Editing a minibinder against a DUF4387 domain-containing protein

The starting design is a 91-residue minibinder that lays its third and fourth helices across the strands of its target, a DUF4387 domain-containing protein from Actinomycetes. All structures and binding changes described here are computed, not measured in the lab.

Target: MPNTLPLRQVATKIRSKNAGPFWITIDLFFSTDEAYATTVRSGAITRQLVADLYGVDHSHIKLFELPDIRAIKVSYPRVTSQGSIHDRDIHAAQQYIPLLDIAITQPDPEAPDL

Starting design: GNNFYLYQLAEFSNLIEKEGKNSSFDKLGKRFLKRFLKYKHLSKTLEGRAEILDAVDDIVDIYEEFGYNISDEEIQDAFDYAIELYEELAQ

On helix 3, binder residues L46, A50 and L53 gather around target F29, while R49 hydrogen-bonds to the backbone of target F30 and I69. The helix then turns acidic: D54 pairs with target R15 and K17, D57 with target K17 and K73, and E64 with target K62. The binder's D61 meets the target's A19 and G20. From helix 4, I75, F79, I83 and Y86 cover a hydrophobic strip formed by target F64, L66 and I69.

The first candidate carries S24D, L46I and E87K, and modeling suggests that it gains affinity. D24 sits in a loop with no stable target contact, and I46 rests on target T12, K13 and F29 just as the leucine did. The clearest change is on helix 4, where E87 faced the like charge of target D68 and K87 forms a salt bridge with it. That reversal is a plausible source of the gain, though it is not tested alone. All three edits go into the working design.

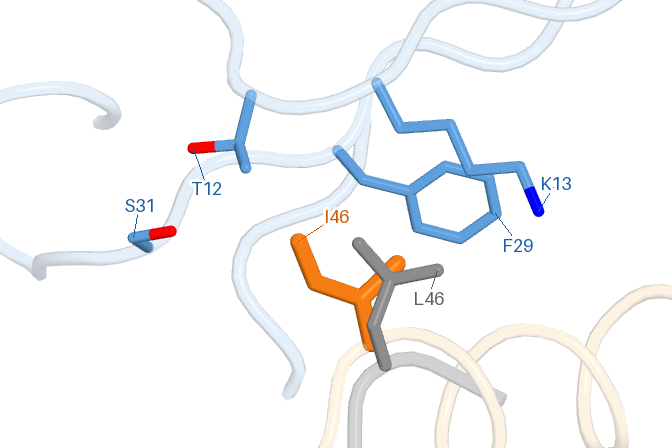
L46I beside target T12, K13, F29 and S31, with the old side chain in gray, the new one in orange and target residues in blue. The close-ups each come from a single predicted structure, whose polar contacts are dashed; the description keeps to bonds found in a majority of the models.

With I46V, I70D and K87V in place, predicted binding falls. V46 keeps the same neighbors, but V87 gives up the salt bridge to target D68, and loop residue 70 loses its faint touch on target K62. The binder also shifts, parting D61 from target A19 and G20, and E64 from target K62. The lost polar contacts may account for the drop.

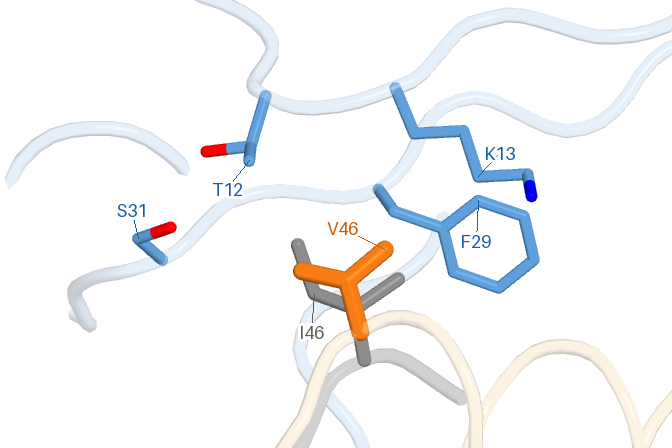
I46V with target T12, K13, F29 and S31.

Next come I70A and Q76E, and the result is modeled to bind about as tightly as the working design. A70 no longer grazes target K62, while E76 on helix 4 settles against target F64, which the glutamine only brushed. These look like minor exchanges, and neither edit is kept.

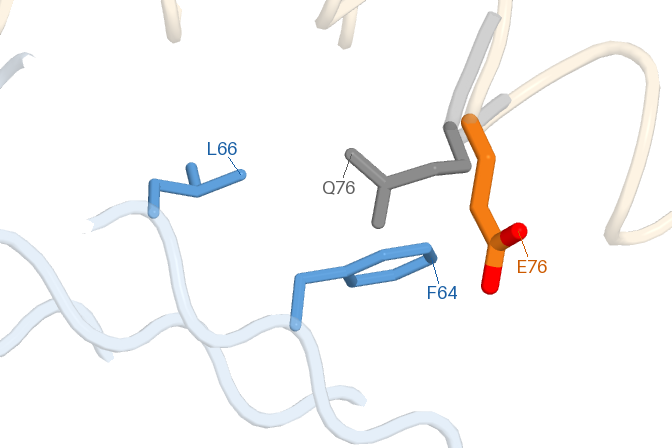
Q76E with target F64 and L66.

If L53R and F79Q are made, binding is expected to be far poorer. L53 lay against target D27, F29 and K73, and F79 against target F64, L66 and K73. The edited binder cannot be placed reliably, so there are no new contacts to read. Presumably the middle of the interface suffers when two hydrophobic side chains give way to groups that are costly to take out of water.

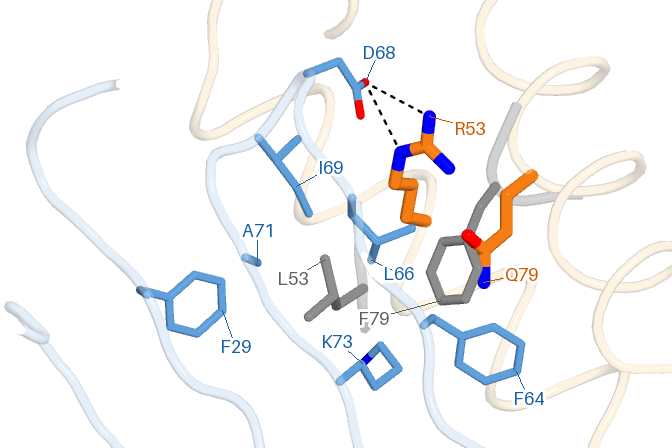
L53R and F79Q among target residues including F29, F64, L66, I69 and K73.

The combination of I46E, R49Y and A50D probably loosens binding, going by the prediction. E46 trades isoleucine's packing for a hydrogen bond to target T12. Y49 stays on target I69 but lacks arginine's backbone hydrogen bonds, and binder Y86 comes off that same residue. D50 does gain salt bridges to target K13 and R15, but these apparently cannot repay the losses around them.

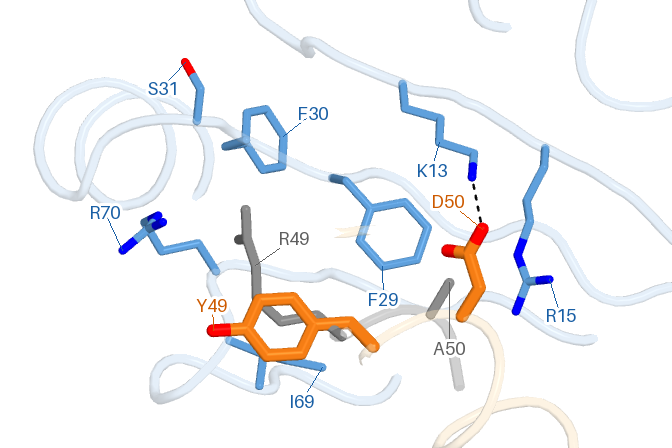
R49Y and A50D with target residues including K13, R15, F29, F30 and I69.

For F79P and I83V, modeling points to a large loss of affinity. The original pair covered target F64, L66 and I69 from helix 4, and no trustworthy pose emerges for the replacements. Proline lacks both the aromatic ring and the backbone NH that a helix needs, so it may damage the contact and the helix carrying it.

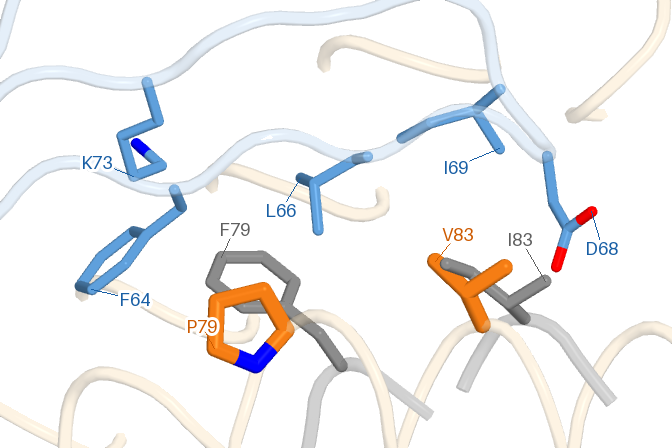
F79P and I83V with target F64, L66, D68, I69 and K73.

With D54P, D72E and F79Y, computed binding drops sharply. Y79 keeps the partners that phenylalanine had, and residue 72 moves from target K62 to a salt bridge with target R47. P54 still touches target K17, but the aspartate's bridges to target R15 and K17 are gone. Losing those while putting a proline inside helix 3 seems the likeliest cause.

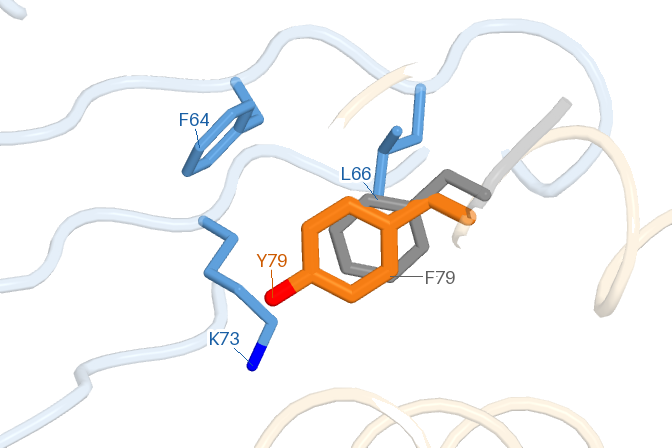
F79Y with target F64, L66 and K73.

The next candidate pairs A50L with D61Y and is predicted to be a looser binder than the working design. L50 reaches beyond target F29 to K13 and R15, and Y61 extends along the target loop to P21. However, the hydrogen bond to target G20 disappears, as does the bridge from E64 to target K62. The larger side chains touch more of the target, yet they may keep helix 3 from seating as well.

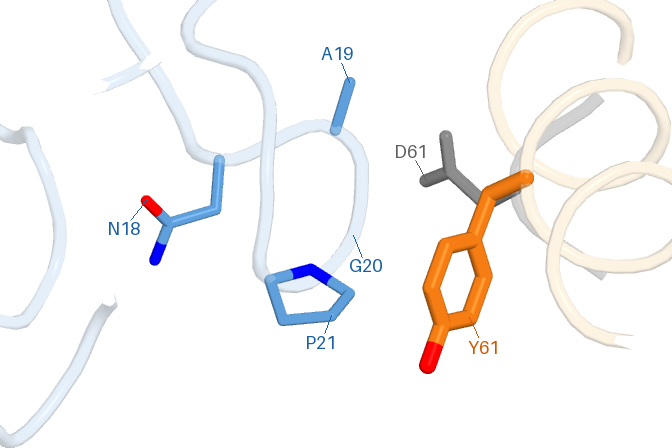
D61Y with target N18, A19, G20 and P21.

If L53F, D54E and D61Y are introduced, the expected result is poorer binding. F53 keeps leucine's partners and adds target L66, I69 and A71. E54, though, holds target K17 without R15, Y61 only skims target G20, and E64 again parts from target K62. Extra hydrophobic contact does not seem to compensate for disturbing the acidic half of the helix.

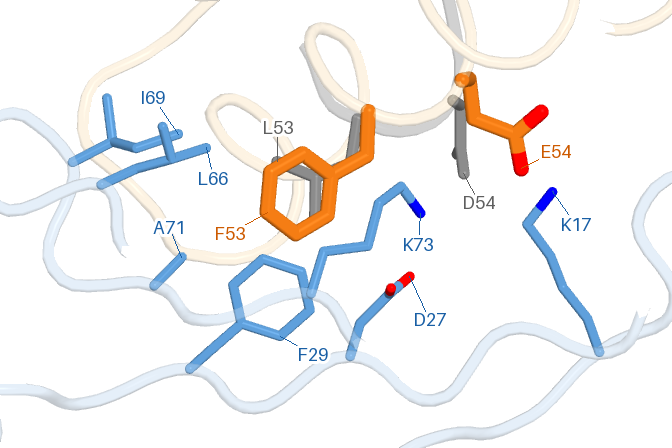
L53F and D54E with target residues including K17, F29, L66, I69 and K73.

Together, R49Y, Y68I and F79Y probably leave modeled affinity where it was. Loop position 68 has no lasting target contact either way, and Y79 occupies phenylalanine's place. Y49 gives up the backbone hydrogen bonds but still leans on target I69, which suggests that those bonds can be spared in this setting. The working design stays unchanged.

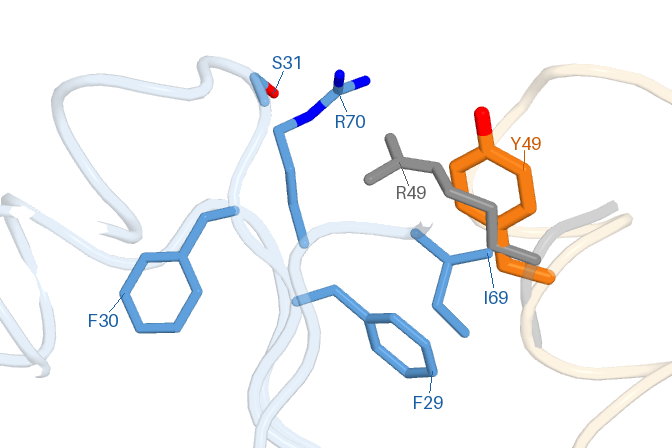
R49Y with target F29, F30, S31, I69 and R70.

Modeling suggests that with L53R and D61H the binder loses a great deal of affinity. It adopts a different pose, with R53 against target F64, L66 and K73, no longer on F29, and H61 against target F22 instead of A19 and G20. One reading is that leucine's site cannot house a long, positively charged side chain, especially beside target K73.

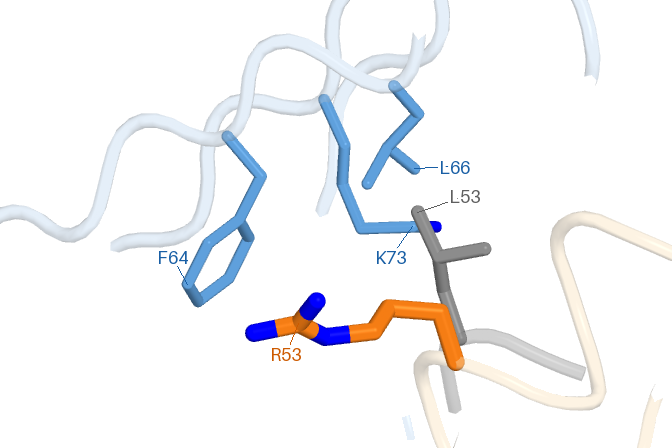
L53R with target F64, L66 and K73, the old binder laid onto the new pose.

With L53R and D72E in place, predicted binding falls steeply. L53 sat on target F29 and its neighbors, and D72 on target K62, but the new complex is too uncertain to interpret. L53R has now accompanied a large loss alongside three different edits, which makes it the probable culprit.

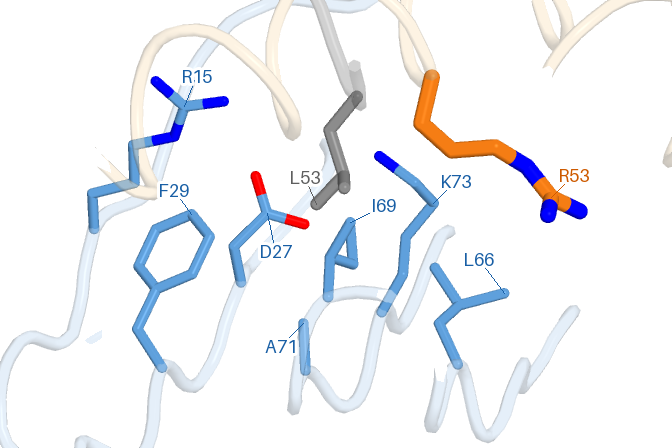
L53R with target residues including D27, F29, L66, I69 and K73.

Now I46T, E64S and D72N are evaluated, giving a binder computed to be weaker than the working design. N72 still lies against target K62, and T46 keeps target K13 and F29 while losing T12. S64, short and neutral, makes neither glutamate's hydrogen bond to target W23 nor its salt bridge to target K62. The losses at either end of helix 3 could both contribute.

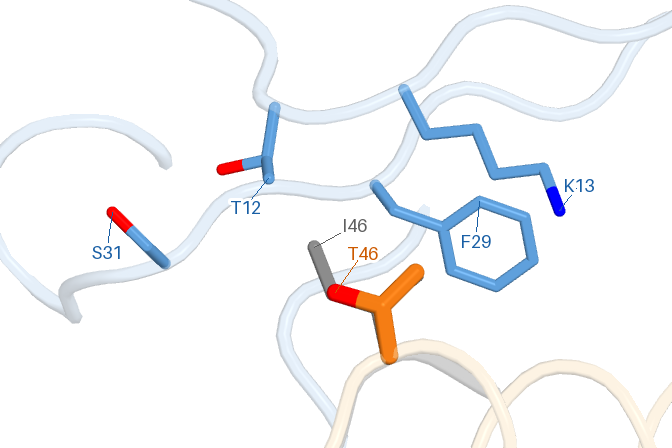
I46T with target T12, K13, F29 and S31.

According to the prediction, D61A and F79Y probably tighten binding. A61 surrenders the hydrogen bond to target G20 and hardly meets the target, while Y79 stays on target F64, L66 and K73. The gains appear elsewhere: A50 makes a backbone hydrogen bond to target R15, L53 reaches target I69, and Q76 rests on target F64. Since earlier candidates with F79Y showed no gain, the small, neutral residue at 61 may be what lets the helices settle, though it is never tested alone. Both edits join the working design.

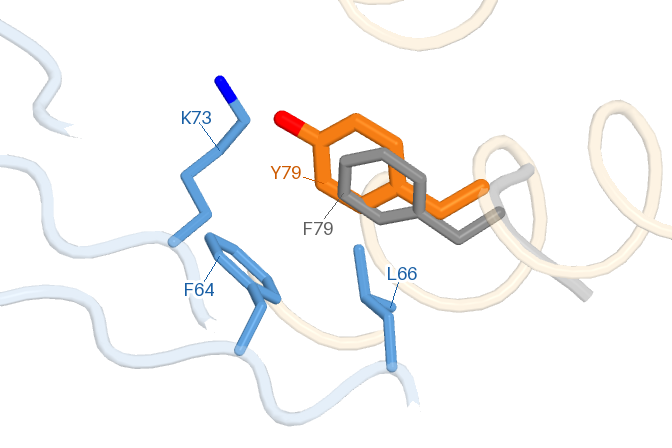
F79Y beside target F64, L66 and K73.

With L28E, R49Y and A90V added to this design, modeling indicates a loss of affinity. Neither position 28 on helix 2 nor position 90 in the tail engages the target. Y49 keeps its packing on target I69 but loses target F29 and the backbone hydrogen bonds, and binder I52 and Y86 both leave target I69. R49Y was tolerated earlier, so the interface may not tell the whole story; a charge replacing L28 could also unsettle the binder's fold.

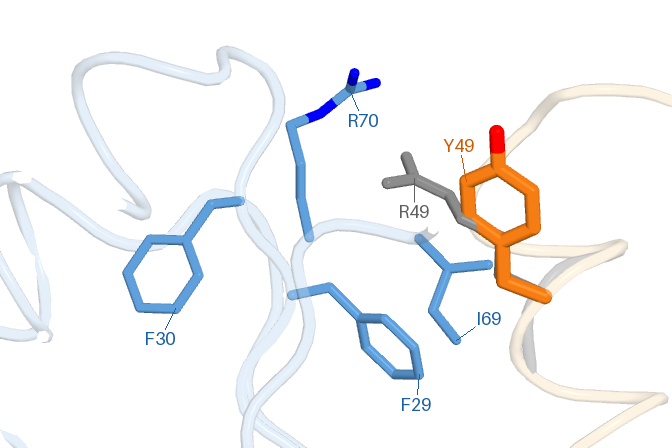
R49Y with target F29, F30, I69 and R70.

Once I46R and I52L are in place, predicted binding declines. I46 nestled against target T12, K13 and F29, and I52 against target I69, whereas neither replacement holds a steady contact. Arginine is plausibly a poor neighbor for target K13, and leucine's different branching may turn it away from target I69.

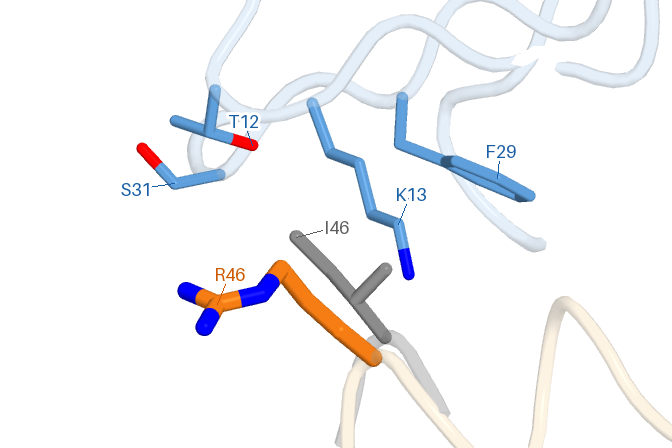
I46R with target T12, K13, F29 and S31.

The candidate with D54Q, D72S and I83L is modeled as a far looser binder than the working design. Q54 only brushes target R15 and K17, where aspartate bridged both. S72 swaps a salt bridge with target K62 for contact with target F64, and L83 keeps target I69 but loses L66. As with D54P, removing the charge at 54 coincides with a large drop, this time without a proline, although the other edits may share the blame.

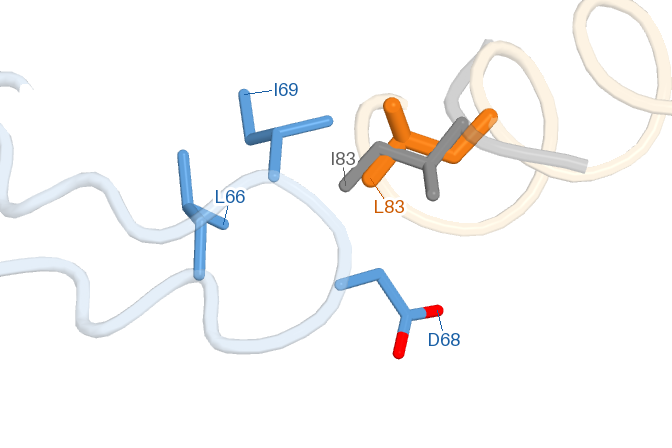
I83L with target L66, D68 and I69.

If R31E, R49Y and Y86L are made, binding is expected to be comparable. Position 31 on helix 2 stays clear of the target. Y49 loses the backbone hydrogen bonds but here keeps both target F29 and I69, while L86 loses tyrosine's contact with target I69. That contact appears dispensable here, but with no gain the edits are not carried forward.

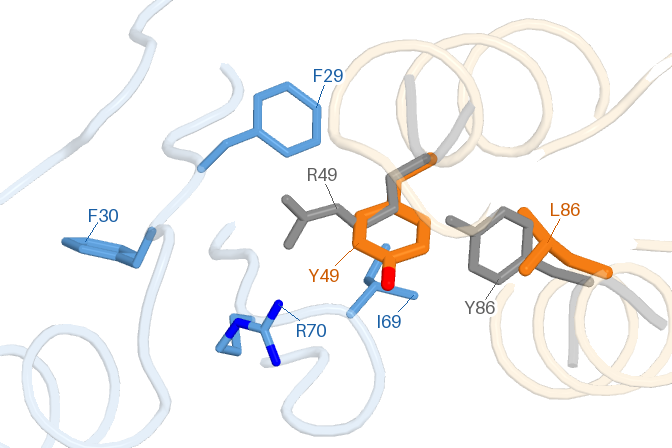
R49Y and Y86L with target F29, F30, I69 and R70.

The best design overall therefore carries S24D, L46I, D61A, F79Y and E87K. It is predicted to bind better than the starting design, with a confidently modeled interface.

Final design: GNNFYLYQLAEFSNLIEKEGKNSDFDKLGKRFLKRFLKYKHLSKTIEGRAEILDAVDDIVAIYEEFGYNISDEEIQDAYDYAIELYKELAQ

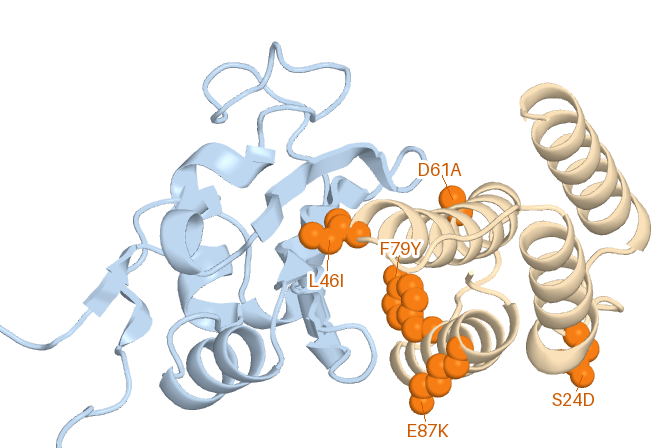
The final complex, with the target in pale blue, the binder in pale orange and the side chains that differ from the start as orange spheres.

Because the edits always come in groups, preferences at single positions are inferences. The predictions favor a hydrophobic center, with binder I46, A50 and L53 around target F29, and I52, I75, an aromatic residue at 79 and I83 along target F64, L66 and I69. Phenylalanine and tyrosine both fit at 79. Around that center they favor complementary charges: D54 and D57 facing target R15, K17 and K73, E64 and D72 facing target K62, and lysine at 87 opposite target D68. At binder position 61, beside the loop at target G20, alanine appears preferable to a bulky ring. Positions 49 and 86 look more forgiving, although no candidate with tyrosine at 49 improves on arginine.

The predictions weigh most heavily against arginine at 53, proline within either contact helix, and loss of the negative charge at 54. Polar or charged residues at 46 also appear only in candidates modeled as weaker. Added bulk at 50 or 53 brings more contact without a predicted gain, so the favored binder covers the target's hydrophobic patch with side chains compact enough to leave the surrounding salt bridges intact.